The target is 7-carboxy-7-deazaguanine synthase from Chlorobaculum tepidum. The site of interest combines the end of a helix with neighbouring loops and strands, offering prolines and other nonpolar side chains bordered by charged ones.

Target sequence: MSTEAPLNISEIFYSIQGESSFAGWPCAFVRLAGCGHGCRYCDTTYAEEPGTAMTIDEIMHRVLAFDAPCVEVTGGEPLLQSGTFGLLSALCDRHPVVLLETGGFLPVDRVDPRVHAIIDIKAPSSGVMEHNCAANFTLALNEPERFEFKIVVASEADYLWAKSYIAGHGILGKCSIIFGPVFGQLEPRLLAEWMLRDRLPVRMQLQLHKYIWNPDARGV

The starting design is a helical minibinder of 78 residues: MSEAFLEFSREFLRENRGNLKARREFRKAYMKLWATGSLSGFFEEIRNASPEVRESFLAFLSEFADPEEFERLLKRLR

Backbone model:
Amino acid sequence: MSTEAPLNISEIFYSIQGESSFAGWPCAFVRLAGCGHGCRYCDTTYAEEPGTAMTIDEIMHRVLAFDAPCVEVTGGEPLLQSGTFGLLSALCDRHPVVLLETGGFLPVDRVDPRVHAIIDIKAPSSGVMEHNCAANFTLALNEPERFEFKIVVASEADYLWAKSYIAGHGILGKCSIIFGPVFGQLEPRLLAEWMLRDRLPVRMQLQLHKYIWNPDARGV
Amino acid sequence: MSEAFLEFSREFLRENRGNLKARREFRKAYMKLWATGSLSGFFEEIRNASPEVRESFLAFLSEFADPEEFERLLKRLR
């Protein structure tokens, strides 16, 4: 049993990973409650609602019972809760594939190096791009196997910004990067055309869960 | 996934807790097992892994397999 303070949990569920290098795999998810930022495209705004207090041992019991090929800690913003670092380490002790999805606003230097971290980079149309934590790029350049970056763009302006941003921070061609269109705002065809036009060495990805489930569904 | 393999997986993760390369190579083999439903793909990935990962795997396999099965698997892994 962990003696750390309980974590505030929004939901624990089994579904399909919709994004990242692990897209398409069944996955057990732990969604922490609380975000603190009003990203315009957040599809989990209900994570701002009060959660349930759970110890790390309780979380481990429920998550590992799914017997899933992947386990992901996500949120809201999971790194707002200090207990998340201990949860990630405990999961890594028991499961070979532990993922973290984080909004990219907080430093990831204290995340257990066994974790595969998926870090958002917020484009201007999100309304929160000034919060992107550039210190994370230095860490990722030193340990590129641990990280991938995800940028969801709503427009050509976002796309051009994202291109310049990843080049300017030196991660283009050095780190794993995925561009995706904001579901319902940017036609995937347009993003694909821009990436091909520019010969951008970045992967394109759709958010699979937006096509599999009802866009308003919880626990997906 | 059999209970024996799950127990083996946990033991491997414990014994290699500080070896990030071994963990990543094991993860690749683990995902291949999930993708194919077959130990054949898992062993292929382990065969191509670093010598340290292969030796660690062989040590754990010898603990859980009967002698005849261990010898056969050893020939496959080299």

All structures and changes in binding described here are computed rather than measured. The binder's first helix lies beside target Arg94, while its second runs from target Arg114 across Pro96 and Val97 to Pro69 and Trp25. Mutations are always in the binder, and each mutant is compared with the parent sequence, meaning the best design so far.

Arg23Trp is predicted to make the binder bind worse. In helix 2, the arginine hydrogen-bonds to the backbone of target Cys92 and His95, although it sits near the like charge of target Arg114. Tryptophan keeps only the packing on target Pro96 and Arg114, and its bulky ring may be a poor fit here.

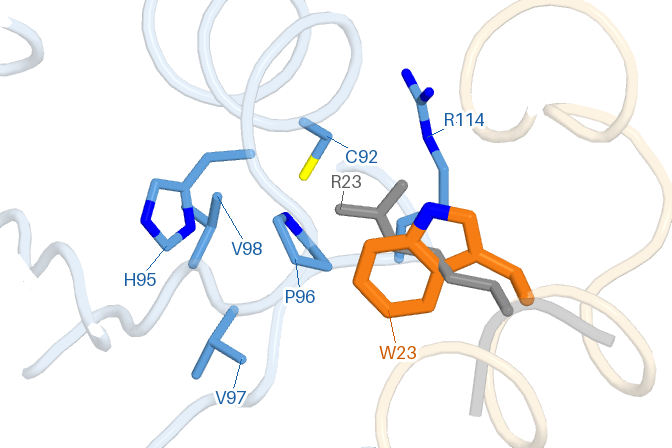
Arg23Trp near target Cys92, His95, Pro96 and Arg114, with the old side chain gray, the new one orange and target residues blue. In every panel, a dashed line is a polar contact in that particular model; the text goes by what most predictions agree on, which may be fewer bonds.

The predicted effect of Leu13Val with Tyr30Met is a large reduction in binding. In the parent, both residues rest on target His95 and Pro96, and the tyrosine also covers target Pro69 and Val97. The mutant cannot be placed reliably, so poorer coverage of this patch is only a plausible explanation.

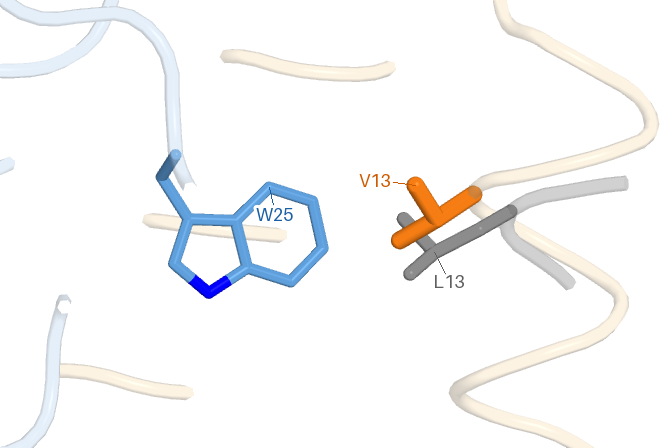
Leu13Val with target Trp25, the parent binder overlaid on the mutant's pose.

The form with Arg10Ser and Tyr30Ser performs far worse than the parent sequence in the model, and its position on the target is uncertain. One mutation removes a positive charge near target Arg94, and the other removes the tyrosine ring. Both mutants lacking binder Tyr30 fare badly, which hints that the ring matters.

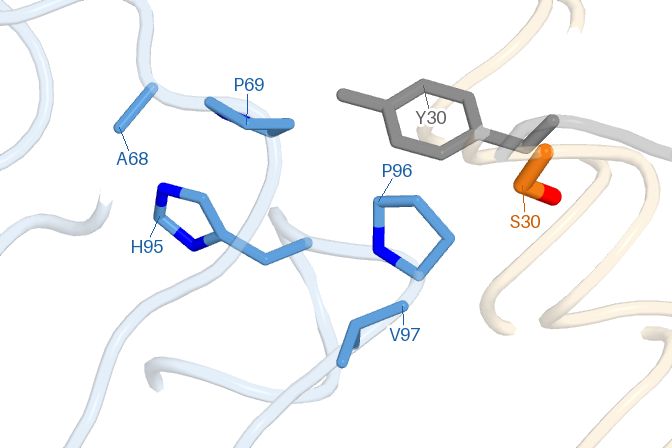
Tyr30Ser beside target Pro69, His95, Pro96 and Val97.

Carrying Leu6Arg and Arg23Ile, the binder is expected to form a slightly stronger interaction. In helix 1, Leu6 hardly reaches target Asp67, whereas arginine forms a salt bridge with it. Isoleucine gives up the backbone hydrogen bonds of binder Arg23 but packs against target Arg114 without repulsion, and binder Arg27 gains hydrogen bonds to the backbone of target Pro96 and Arg114. Either mutation could be responsible, and both enter the parent sequence.

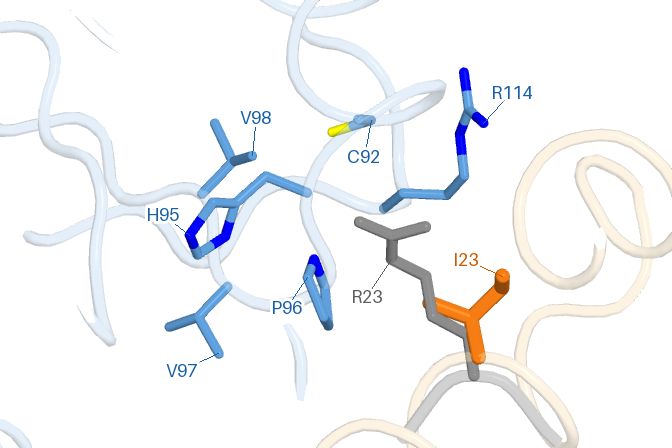
Arg23Ile beside target Cys92, His95, Pro96 and Arg114.

Next to this parent, Ile46Leu is predicted to bind about equally well. Neither isomer makes lasting contact with the target from helix 3, and the isoleucine stays.

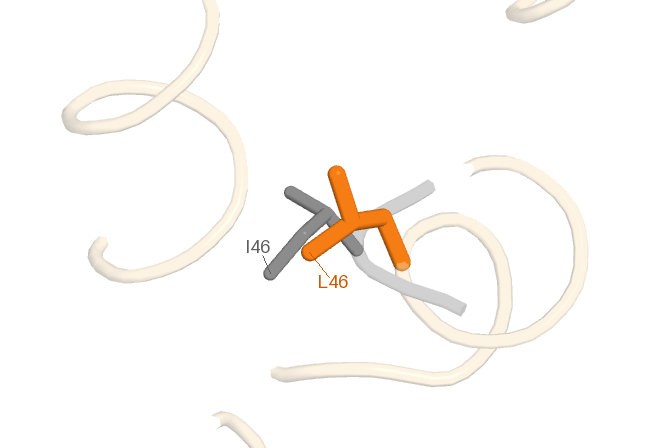
Ile46Leu, with no target residue close enough to draw.

Arg10Ser alone shows slightly improved binding in the model and is carried forward. The helix 1 arginine lay against target Arg94, positive against positive. Serine keeps the contact and adds a hydrogen bond, probably turning a repulsion into an attraction. This also points to Tyr30Ser as the harmful member of the earlier pair.

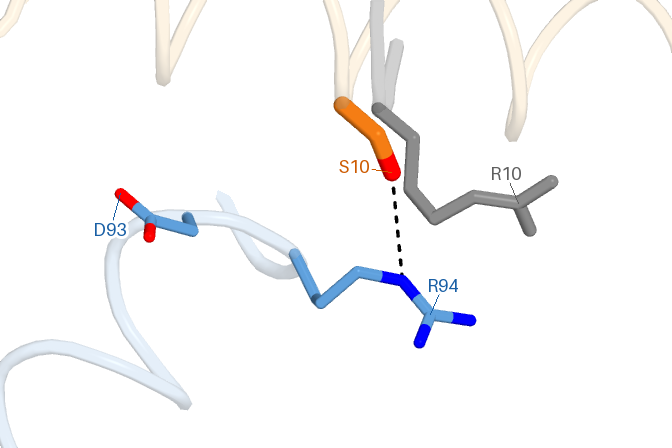
Arg10Ser beside target Asp93 and Arg94.

Ile46Leu with Arg76Leu makes predicted binding worse. Neither position steadily touches the target, though binder Tyr30 loses a hydrogen bond to the backbone of target Ala68. Since Ile46Leu was neutral earlier, suspicion falls on Arg76Leu in helix 5, but no direct contact explains it.

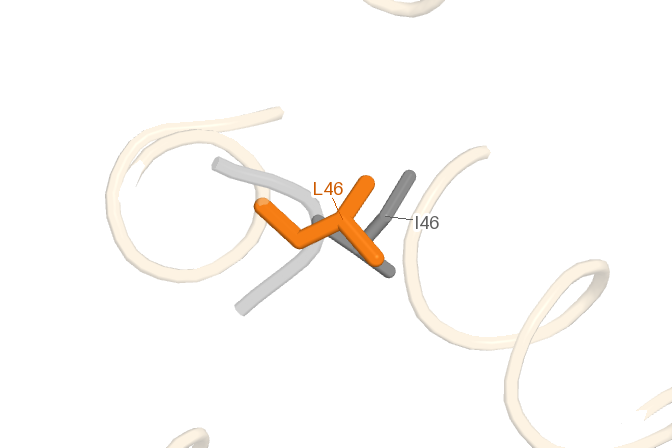
Ile46Leu, with no target residue within drawing range.

The computed effect of Ser56Gly is roughly neutral. Glycine generally favors helices less than serine does, but this helix 4 position has no steady target contact either way. The parent sequence is unchanged.

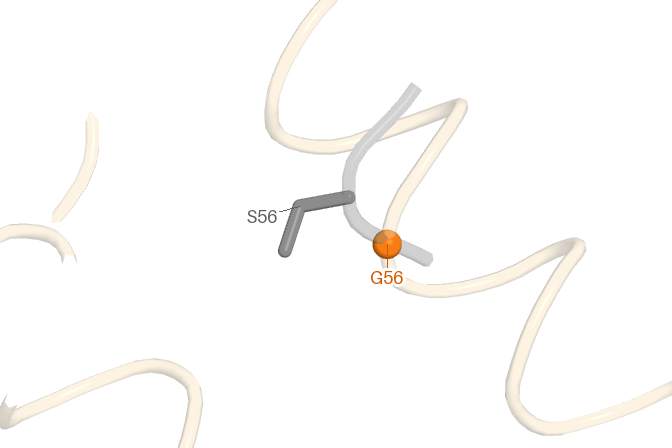
Ser56Gly, with no target residue nearby.

The form with Glu11Ala and Ser56Gly performs on a par with the parent sequence in the prediction and is not kept. Both positions lie outside the interface. The hydrogen bond from binder Ser10 to target Arg94 disappears at no evident cost, so removing the arginine may be the main benefit of Arg10Ser.

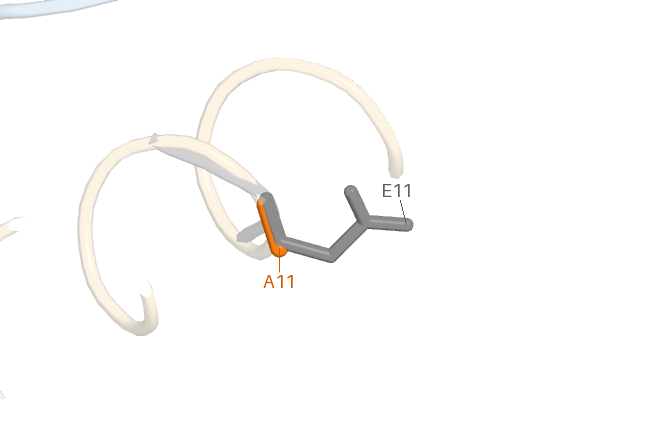
Glu11Ala, with no target residue close enough to show.

With Ile23Glu, the modelled interaction is far weaker. Isoleucine packs against target Arg114, and a glutamate might seem a natural partner for that arginine, yet no dependable binding arrangement emerges. Perhaps a carboxylate is too costly to strip of water here, close to the backbone groups that accepted hydrogen bonds from the original binder Arg23.

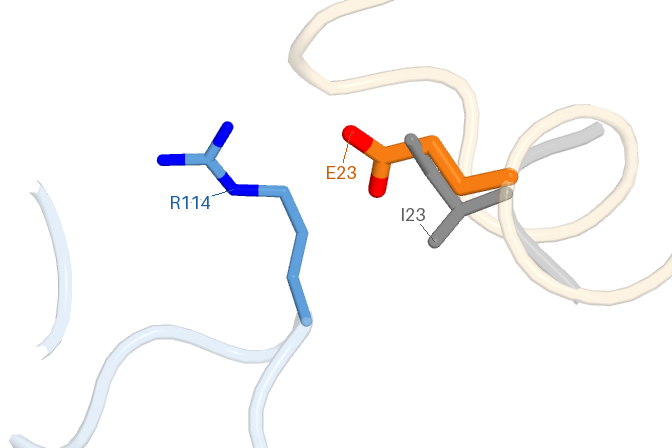
Ile23Glu beside target Arg114.

Compared with the parent sequence, Ser38Pro with Arg47Glu is predicted to bind worse. One mutation restricts a loop and the other reverses a charge in helix 3. Neither position engages the target before or after, so the contacts leave this result unexplained.

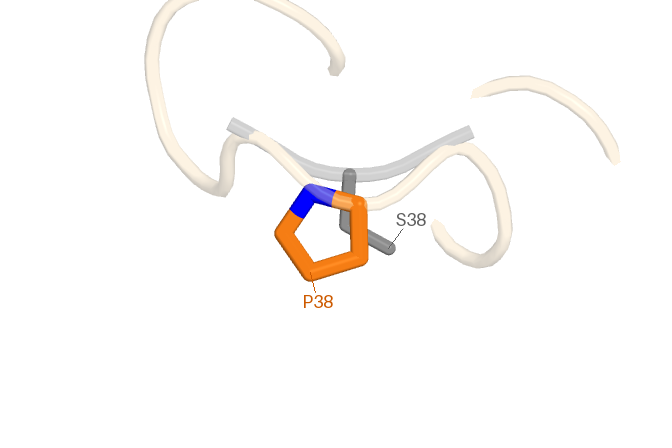
Ser38Pro, with no target residue in range.

The mutant with Arg24Tyr and Arg27Asp shows greatly reduced predicted binding and has no trustworthy placement. In the parent, Arg24 forms a salt bridge with target Glu145, and Arg27 donates hydrogen bonds to the backbone of target Pro96 and Arg114. Tyrosine lacks the charge for the first role, while aspartate has neither the reach nor the donors for the second.

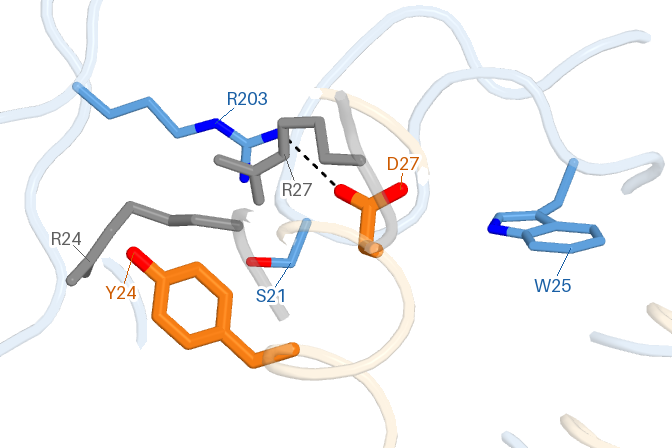
Arg27Asp and Arg24Tyr with target Ser21, Trp25 and Arg203, the parent binder overlaid on the mutant's pose.

Ser10Tyr with Arg27Tyr is expected to make binding far worse. A large ring replaces the small serine beside target Arg94, and another replaces the arginine that grips the target backbone. Crowding or lost hydrogen bonds could be the cause, but the modelled complex is too uncertain to tell.

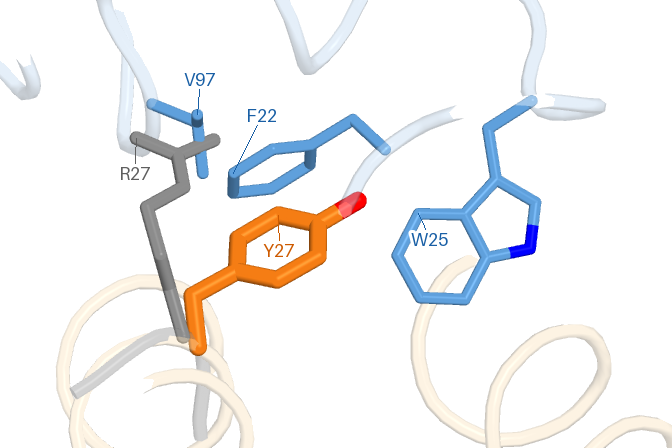
Arg27Tyr with target Phe22, Trp25 and Val97, the parent binder superimposed on the mutant's pose.

The predicted effect of Phe8Ala with Glu11Ala is an improvement, and both join the parent sequence. Neither helix 1 position has a steady target partner, so contacts do not explain the gain. Alanine favors helices and might steady this one. Glu11Ala did little alongside Ser56Gly, but Phe8Ala has no separate test, so the credit stays with the pair.

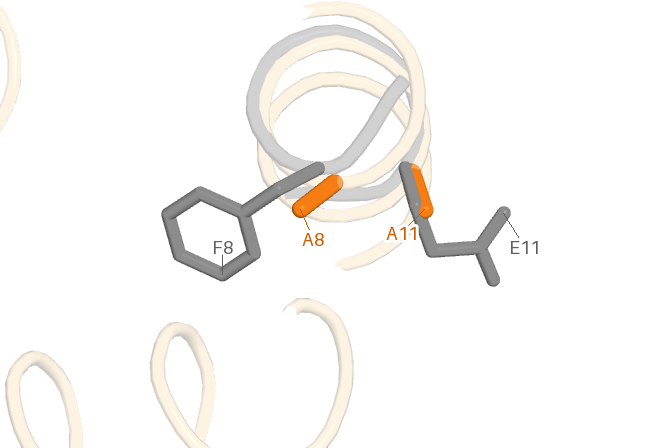
Phe8Ala and Glu11Ala, with no target residue near enough to draw.

The form with Tyr30Trp and Trp34Leu performs worse than the new parent in the model. Binder Tyr30 hydrogen-bonds to target His95 and the Ala68 backbone while covering the proline patch. Tryptophan bonds to the backbone of target Pro69 instead and packs only on Pro96. Further along helix 2, Leu34 keeps target Trp25 and Pro69 but no longer reaches Asp67 or Ala68. Both mutations appear to loosen the fit.

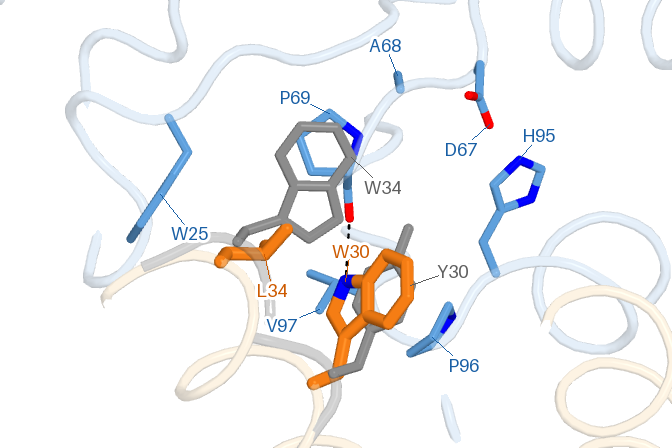
Tyr30Trp and Trp34Leu among target Trp25, Asp67, Ala68, Pro69, His95 and Pro96.

Carrying Leu20Ile and Trp34Tyr, the binder forms a weaker predicted interaction. At the start of helix 2, isoleucine keeps target Pro113 but trades Arg114 for Arg146. Tyrosine, like leucine before it, misses target Asp67 and Ala68, and binder Tyr30 loses its hydrogen bonds. Position 34 may need tryptophan's broad ring, although neither mutant isolates it.

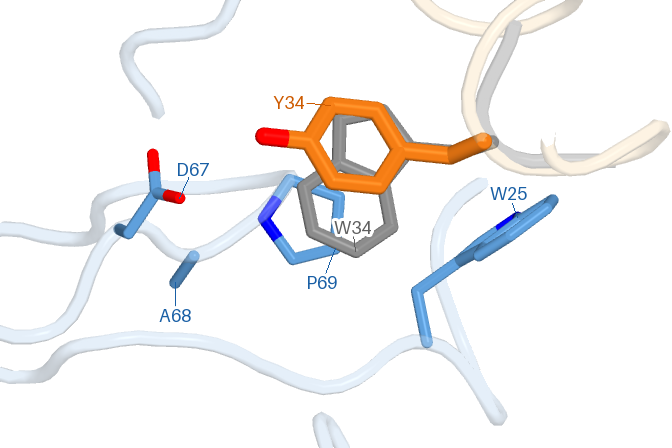
Trp34Tyr beside target Trp25, Asp67, Ala68 and Pro69.

Next to the parent sequence, Leu20Met with Arg27Val is computed to bind worse. Methionine preserves leucine's contacts with target Pro113 and Arg114. Valine touches target Pro96 but cannot make arginine's hydrogen bonds to the backbone, a plausible though unproven source of the loss.

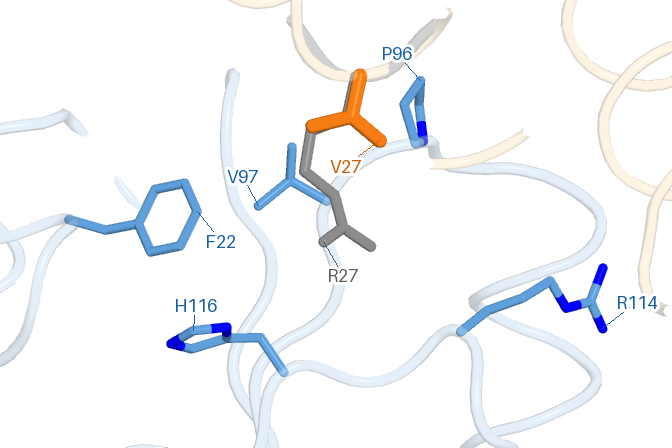
Arg27Val near target Pro96, Val97 and Arg114.

Arg24Lys shows essentially unchanged binding in the prediction and is not adopted. Lysine still lies against target Glu145 and adds a hydrogen bond to its backbone, while binder Leu20 shifts partners and binder Arg6 loses its salt bridge. Either long, positive side chain seems acceptable here.

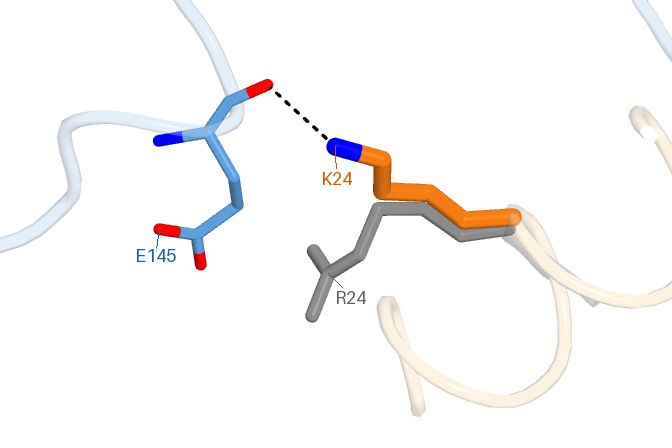
Arg24Lys beside target Glu145.

Arg24Asn with Arg27Val makes predicted binding far worse. The short asparagine only grazes target Glu145, valine again forfeits the backbone hydrogen bonds, and binder Leu20 leaves target Pro113 and Arg114. The drop exceeds that of the other Arg27Val mutant, suggesting that length or charge at position 24 also counts.

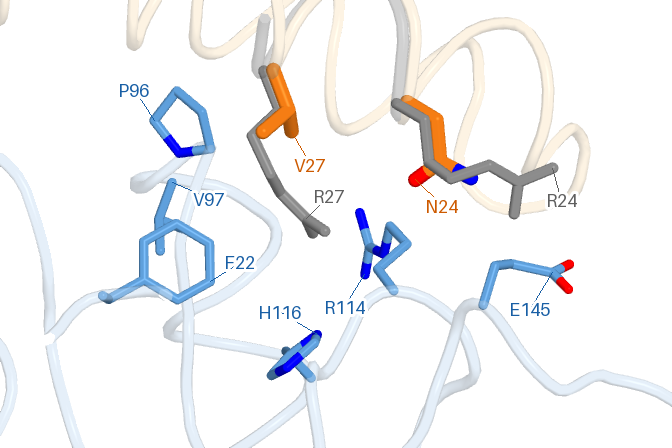
Arg27Val and Arg24Asn near target Pro96, Val97, Arg114 and Glu145.

The best design overall carries Leu6Arg, Phe8Ala, Arg10Ser, Glu11Ala and Arg23Ile. It is predicted to bind far better than the starting design, and its interface is modelled with confidence.

Final sequence: MSEAFREASSAFLRENRGNLKAIREFRKAYMKLWATGSLSGFFEEIRNASPEVRESFLAFLSEFADPEEFERLLKRLR

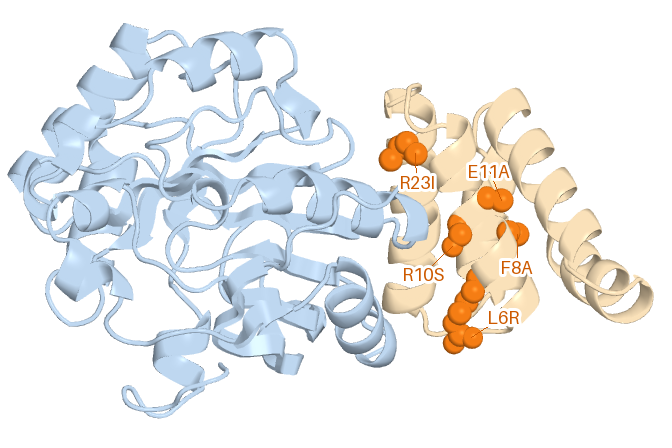
The whole final complex, with the target pale blue, the binder pale orange and side chains that differ from the start as orange spheres.

For this target, the predictions favor a nonpolar and aromatic centre: binder Leu13, Phe26 and Tyr30 around target Pro96, and binder Met31 and Trp34 against target Trp25. They favor arginine at binder position 27 to reach the target backbone, and arginine or lysine at 24 beside target Glu145. At the edges, they prefer a small neutral residue at 10 next to target Arg94 and, as a pair, arginine at 6 facing target Asp67 with isoleucine at 23 against target Arg114. Alanines at 8 and 11 together help from outside the interface. The predictions argue against glutamate or tryptophan at 23, and against replacing binder Arg27, Tyr30 or Trp34, since every mutant that does so fares worse, though always with another mutation alongside.